Q: What surface of the target, a DUF3077 domain-containing protein from Pseudomonas, does this antibody Fv cover?

A: It covers one face of a helix rich in charged side chains, together with the following loop, which offers a leucine and exposed backbone. All structures and binding changes here are computed rather than measured, and reflect how a structure prediction model rates each variant's interface.

Q: Here are the sequences, numbered sequentially along each chain rather than by an antibody scheme.

Target: MKQIVVPLSPAAMHRLDLDQCLPGDLEQCSLSAEHYQQLWDSGLIERLNRQLGCLIDEHEDASIQGAEALATAQALIEQTPLAPALKTSLLQLTTLARAKASGLFFYF

Starting Fv: VH: QVQLVQSGAEVKKPGASVKVSCKASGYTSIYAFMNWVRQAPRQGLEWMGMIAIANGKTRYAQKFKDRVTMTRDTSTSTVYMELSSLRSEDTAVYYCARSPYDNNPSSALDYWGQGTLVTVSS VL: DIVMTQTPLSLSVTPGQPASISCRSSESVQDPFGINYLYWYLHKPGQPPQLLIYLASNRASGVPDRFSGSGSGTDFTLKISRVEAEDVGVYYCMQDRGFRYTFGGGTKVEIK

Here is the predicted structure of the unmutated complex.
Amino acid sequence: MKQIVVPLSPAAMHRLDLDQCLPGDLEQCSLSAEHYQQLWDSGLIERLNRQLGCLIDEHEDASIQGAEALATAQALIEQTPLAPALKTSLLQLTTLARAKASGLFFYF
Amino acid sequence: QVQLVQSGAEVKKPGASVKVSCKASGYTSIYAFMNWVRQAPRQGLEWMGMIAIANGKTRYAQKFKDRVTMTRDTSTSTVYMELSSLRSEDTAVYYCARSPYDNNPSSALDYWGQGTLVTVSS
Amino acid sequence: DIVMTQTPLSLSVTPGQPASISCRSSESVQDPFGINYLYWYLHKPGQPPQLLIYLASNRASGVPDRFSGSGSGTDFTLKISRVEAEDVGVYYCMQDRGFRYTFGGGTKVEIK
């Protein structure tokens, strides 16, 4: 299942890295096949990779961390034509990641 | 101003491995990919893969995926490319080349190392 | 992988005359925002390759204005308005759509 997650604390992020998450550790967006394909077709993933060097792909896990990187990610999501429900979910996750000084973690 | 200096020429036997270094000097940014590109005799340029300096994430060309490993040492501003199970067809000049990503629009392969000749012979 | 096809394979040019090199990709290198991820390099004997044109039409720093790039999608052209002796070498197009780079086969430019 394709997901984007935000660990909600430093401990949660550490547990995510170890694949040992506890209930309440993560906020997540599970992507339908249609929304997943839209991330690629819209050019959003390519722009994230080009501006942040995160190399999001379908083979390995990737993340966007850090205040400047997350601000850039938010701006790119805002600029990208996406289905309203998908855009809302991504912006909510990104806002949360920024508020928690956390990150967006991609499980594609 | 940015300079990429590679390790010296190597002679290897088939089946061995080679590890080539690429050291960045001058004004350098960690917001870049370091790429490896080779050219065999009388052949064109061939991209082998890249490593993101800031986070170490790699992406390899499918042809080399099972034989190439790229690493970096941020304390020395050095990137390494290791190619294993060498064959005579791997005789080539190997270049490192930088692709920045901290601007939009970004460039690709804008600074190149001097090249490292690797000769694979019996 | 996106296959890049260059024509011609070689070019012999009288000094001061124009040259034109074509590059065609097997798939579009243009993103949904209209950006063409297409680059041109010159590889002179005894030197590493040199970036000439980035994103289809932008000259890299220090590149003379006699070099120009054009095209979009799958068809691209590098033009040299007046070929000089220093322009001798092998020219390559390259695409980086999705950070999996592929080069064209090269076009050798010589002076008659």

How do they meet?

A: VL takes the helix, with Asp96 and Arg97 forming salt bridges to target Arg50 and Glu46, respectively. VH takes the loop, with Phe33, Met50, Lys57 and Arg59 gathered around target Leu55. This design is the initial running best.

Q: What happens with VH K57W and VL F99Q?

A: Predicted affinity holds about level, so neither is kept. In CDR-H2, Lys57 lies against target Leu55, pairs with Glu60 and hydrogen bonds to the Asp61 backbone; tryptophan instead rests on target Cys54 and Ser63. In CDR-L3, glutamine retains Phe99's contacts with target Asn49 and Arg50 but loses Leu55. The new packing may offset the losses.

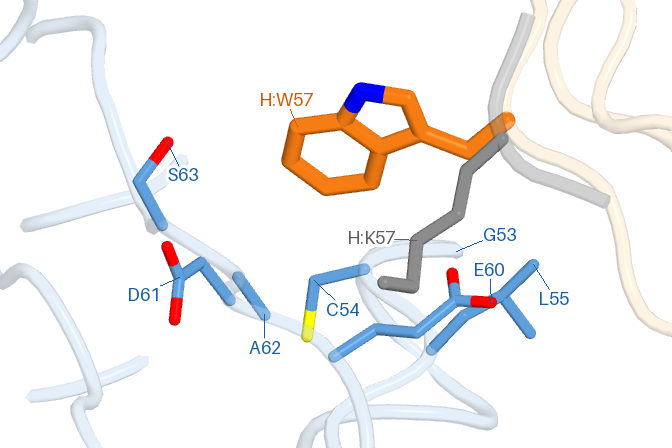
VH K57W near target Cys54, Leu55, Glu60 and Ser63, with the old side chain gray, the new one orange and target residues blue. Each close-up shows one of several predicted models, with close polar atoms joined by dashes; the discussion ignores those that don't recur across predictions.

Q: And VH F33H with VL F99D?

A: Predicted affinity falls sharply, and the start remains the running best. VH Phe33, in CDR-H1, covers target Gly53 and Leu55, and VL Phe99 also reaches Leu55. The mutant cannot be placed reliably, so its contacts are unknown. Putting polar and charged groups around a leucine is plausibly costly, but neither mutation can be blamed alone.

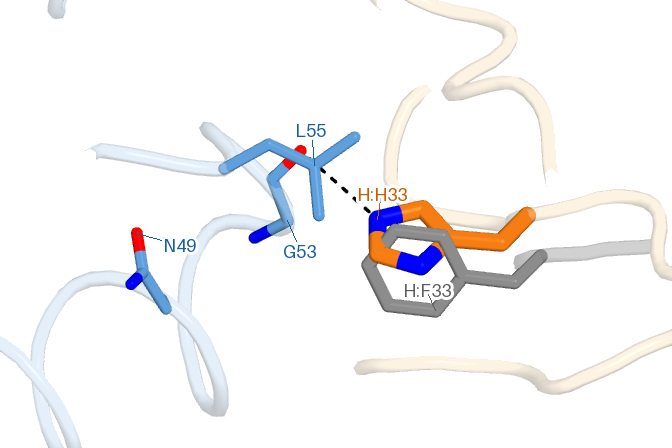
VH F33H beside target Asn49, Gly53 and Leu55.

Q: What about VL D31E and Y37F, both in CDR-L1?

A: They bring a large fall in predicted affinity and are dropped. VL Asp31 forms a salt bridge with target Arg47 while sitting near Glu46, and VL Tyr37 both leans on and hydrogen bonds to target Arg50. One mutation lengthens an acid and the other removes a hydroxyl, but there is no dependable pose to show which matters.

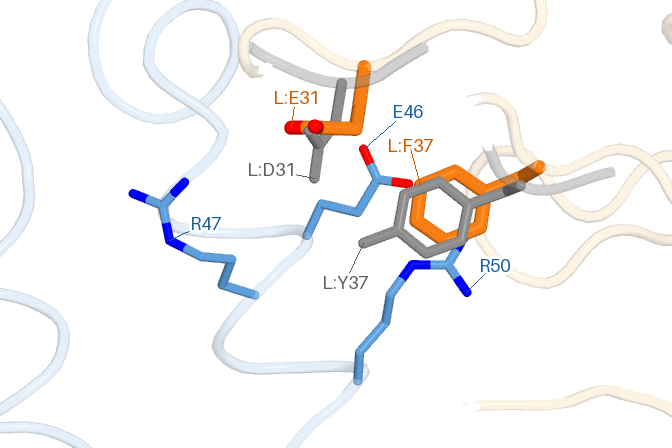
VL D31E and Y37F with target Glu46, Arg47 and Arg50.

Q: How do VL D96R and G98Y fare in CDR-L3?

A: Predicted affinity falls steeply, leaving the running best unchanged. VL Asp96 holds target Arg50 through a salt bridge and a backbone hydrogen bond, while the VL Gly98 backbone bonds to target Glu46. The mutant's placement is uncertain. Arginine would probably repel target Arg50, and tyrosine may crowd a space that glycine fits.

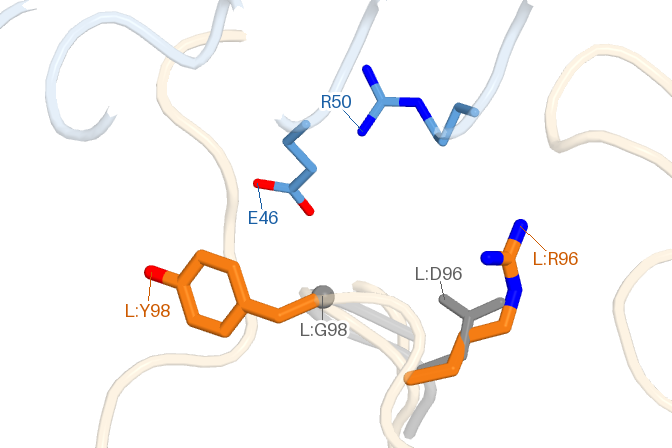
VL D96R and G98Y with target Glu46 and Arg50.

Q: What do VH K57N and VL G98N do?

A: Predicted affinity hardly moves, and neither carries forward. VH Asn57 trades lysine's contacts for a hydrogen bond to the target Cys54 backbone, and VL Asn98 loses the bond to target Glu46. Meanwhile VH Ala52 settles against target Gly53, so the new loop contacts may compensate.

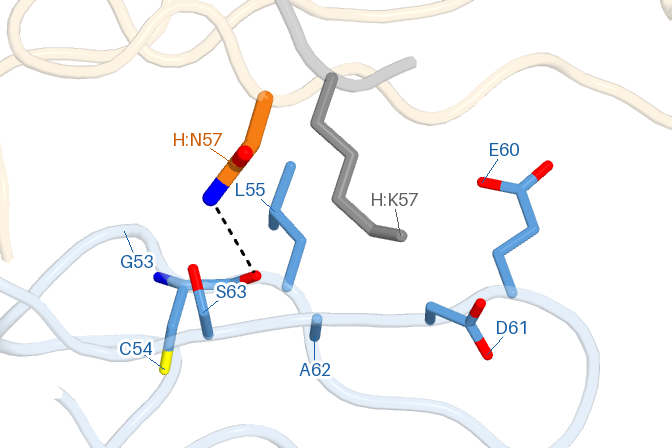
VH K57N near target Cys54, Leu55, Glu60 and Asp61.

Q: And VH A54V alone, in CDR-H2?

A: Predicted affinity rises, making this the running best. Alanine has no consistent contact, whereas the larger valine reaches target Gly53, whose lack of a side chain leaves the backbone accessible. VH Tyr31 and Ala52 now meet target Leu52 and Leu55, respectively, and VH Asn55 bonds to the target Cys54 backbone, though VH Tyr101 leaves target Leu52 and Gly53. The gain may come from a closer fit along the loop as a whole.

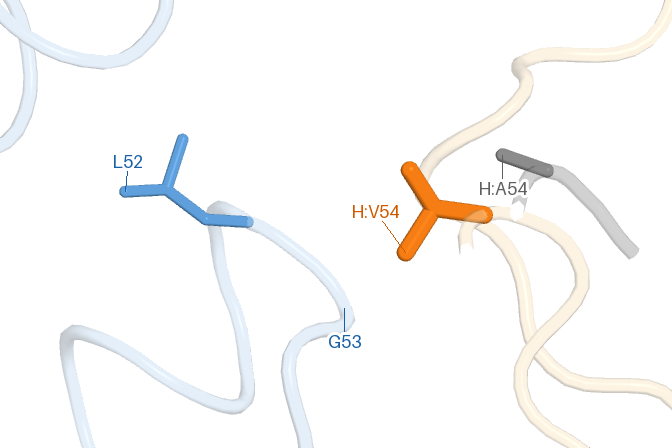
VH A54V beside target Leu52 and Gly53.

Q: What does VL D31K do on that background?

A: It lowers predicted affinity greatly and is discarded. In the running best, VL Asp31's only notable interaction is its closeness to the like-charged target Glu46, so lysine might seem a natural partner. Yet no reliable pose emerges, and the contacts do not explain the fall.

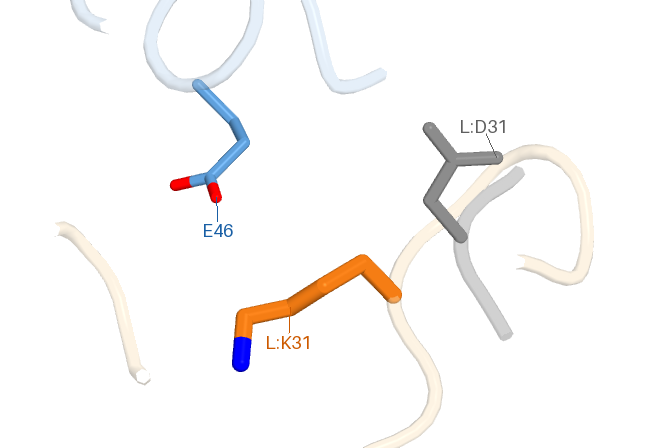
VL D31K near target Glu46.

Q: How about VH T58R with VL Y37F?

A: Predicted affinity is essentially unchanged, so the running best stands. Either residue at VH 58, in CDR-H2, only grazes target Leu55. VL Phe37 loses tyrosine's hydrogen bond to target Arg50 but stays against it. The hydroxyl thus looks dispensable, which casts suspicion on VL D31E in the earlier pair, although the backgrounds differ.

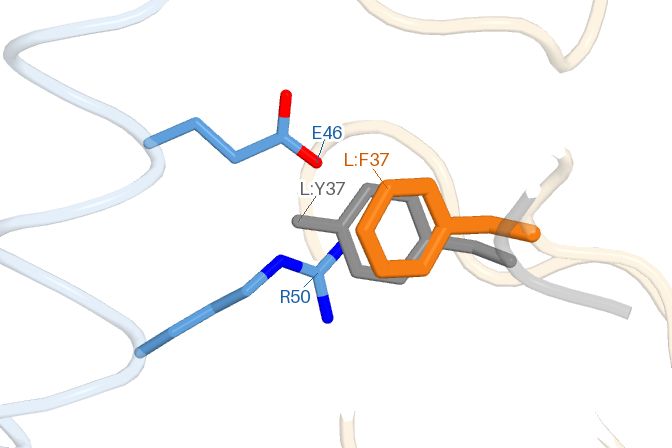
VL Y37F with target Glu46 and Arg50.

Q: What about VH K57Q?

A: Predicted affinity falls, and lysine stays. Glutamine preserves the packing and backbone hydrogen bond at target Leu55 but loses Glu60 and Asp61. VH Val54 and Asn55 also lose their loop contacts, despite new packing by VH Phe33 and Arg59. Lysine's reach and charge may suit this acidic stretch, though apparently depending on context, since the earlier pairs containing tryptophan or asparagine come out level.

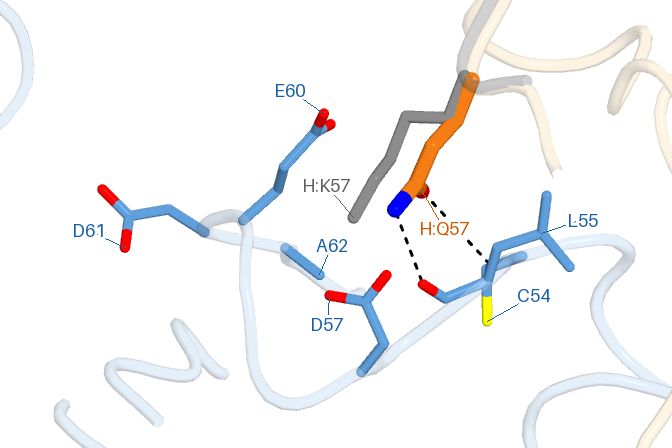
VH K57Q near target Leu55, Asp57, Glu60 and Asp61.

Q: And VH R59S together with VL R97K?

A: The fall in predicted affinity is large, and both are set aside. VH Arg59, in CDR-H2, only brushes target Leu55, Ile56 and Asp57 in the running best, while VL Arg97 pairs with target Glu46. Lysine keeps the charge but may miss arginine's geometry, and serine removes a charge near an acid. With no trustworthy pose, the cause stays open.

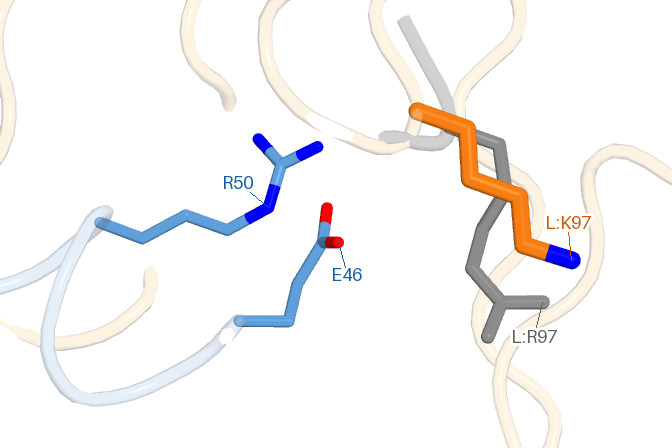
VL R97K with target Glu46 and Arg50.

Q: What comes of VH D102G and VL Y37Q?

A: This pair raises predicted affinity and becomes the running best. In CDR-H3, Asp102 has no lasting contact, but glycine's backbone hydrogen bonds to target Gln51 and the Arg50 backbone. VL Gln37 still lies against target Arg50, without tyrosine's hydrogen bond. VH Arg59 regains its hold on target Leu55 and Asp57, while VH Tyr31, Ala52 and Val54 lose packing. Glycine's flexibility may let the loop approach the helix, though its effect is not isolated.

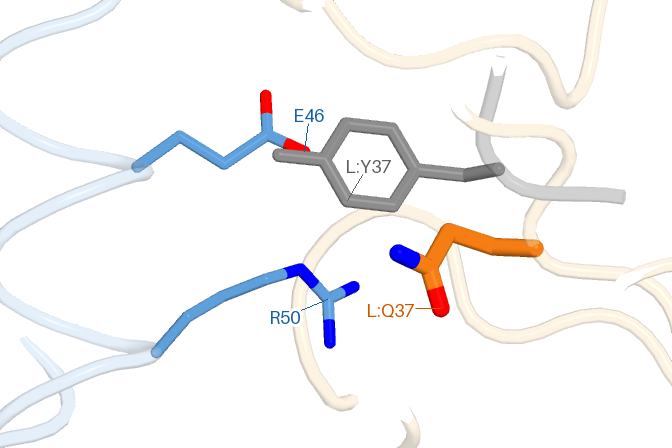
VL Y37Q with target Glu46 and Arg50.

Q: From there, what about VH Y101G and VL Q37F?

A: Predicted affinity rises again, and both carry forward. VH Tyr101 covers target Leu52 and Gly53, whereas glycine merely skims Arg50 and Gln51. VL Phe37 keeps the contact with target Arg50. The pose shifts, bringing VH Tyr31, Phe33 and Ala52 onto target Leu52, Arg50 and Gly53, respectively, while VH Arg59 loses its polar contacts and VH Gly102 its bond to target Arg50. Removing a bulky ring from CDR-H3 may let other residues settle closer, but the new VL ring could also contribute.

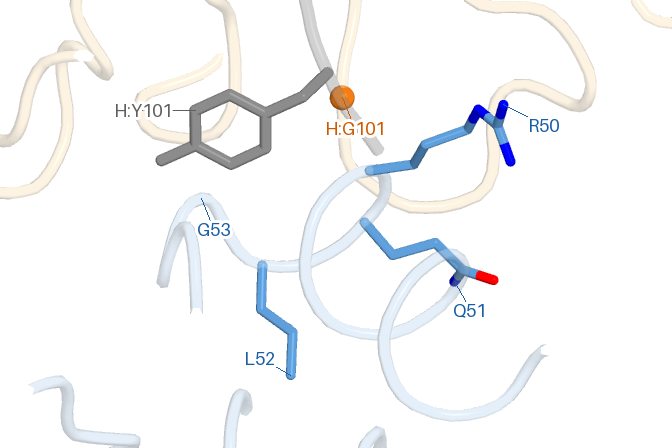
VH Y101G near target Arg50, Gln51, Leu52 and Gly53.

Q: How do VH Y31F and VL R97G compare?

A: Predicted affinity falls, so neither is retained. In CDR-H1, Phe31 keeps target Leu52 and adds Glu68 and Ala69, but VL Gly97 gives up the salt bridge to target Glu46. VL Phe33 also leaves target Thr80 and Pro81, while VH Lys57 and Arg59 gain salt bridges. Both mutants lacking VL Arg97 fare worse, suggesting that it matters, though each carries a second mutation.

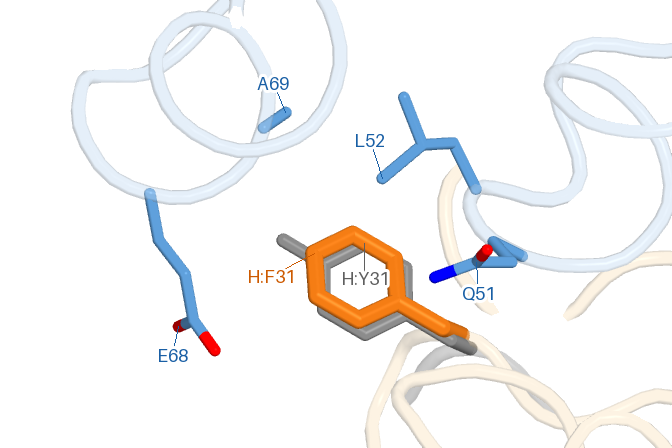
VH Y31F near target Gln51, Leu52, Glu68 and Ala69.

Q: And VL G98Q with F99L?

A: Predicted affinity rises, giving a new running best. VL Gln98 keeps the backbone bond to target Glu46 and adds a side-chain hydrogen bond and packing there. VL Leu99 retains target Asn49 and Arg50 but no longer reaches Leu55. VL Arg97 also settles against target Glu46 and VH Val54 returns to target Gly53, although VH Ser107 loses a bond to target Arg50. Glutamine may have reach that asparagine lacks without tyrosine's bulk, but the gain belongs to the pair.

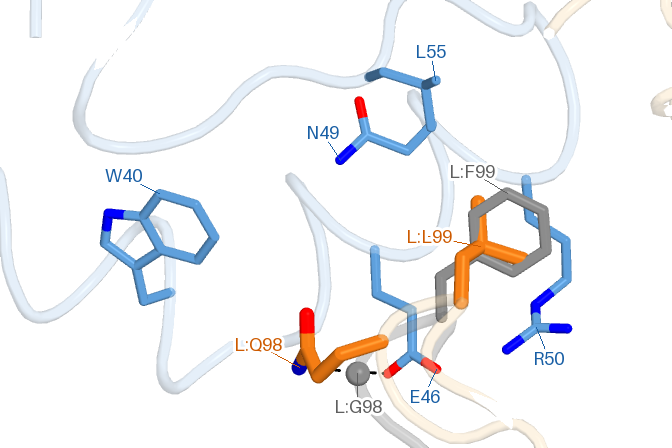
VL G98Q and F99L with target Glu46, Asn49, Arg50 and Leu55.

Q: Which design ranks highest overall?

A: That one, which combines VH A54V, Y101G and D102G with VL Y37F, G98Q and F99L. Its predicted affinity is far above the start's, and its interface is modelled with confidence.

Final Fv: VH: QVQLVQSGAEVKKPGASVKVSCKASGYTSIYAFMNWVRQAPRQGLEWMGMIAIVNGKTRYAQKFKDRVTMTRDTSTSTVYMELSSLRSEDTAVYYCARSPGGNNPSSALDYWGQGTLVTVSS VL: DIVMTQTPLSLSVTPGQPASISCRSSESVQDPFGINFLYWYLHKPGQPPQLLIYLASNRASGVPDRFSGSGSGTDFTLKISRVEAEDVGVYYCMQDRQLRYTFGGGTKVEIK

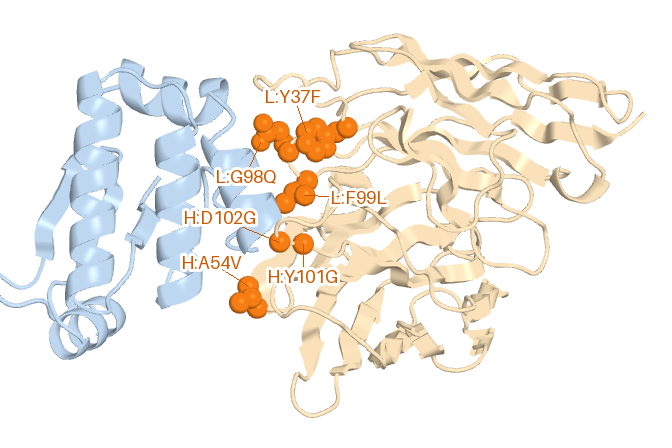
The whole final complex, with the target pale blue, the binder pale orange and side chains that differ from the start as orange spheres.

Q: So what does this target want from a binder?

A: On the helix, the predictions favor complementary charges backed by packing. Target Arg50 takes an acid at VL 96, an aromatic ring at VL 37 and a hydrophobic side chain at VL 99. Target Glu46 takes arginine at VL 97 and glutamine at VL 98.

Along the loop, they favor nonpolar VH Phe33, Ala52 and Val54 around target Gly53 and Leu55, with VH Asn55 and Lys57 bonding to the target backbone. Glycines at VH 101 and 102 appear to suit the end of the helix.

They disfavor lysine at VL 31 and glutamine at VH 57. Less certainly, because the evidence comes from pairs, they argue against lengthening VL Asp31, reversing the charge at VL 96, replacing VL Arg97, or making VH 33 and VL 99 polar together.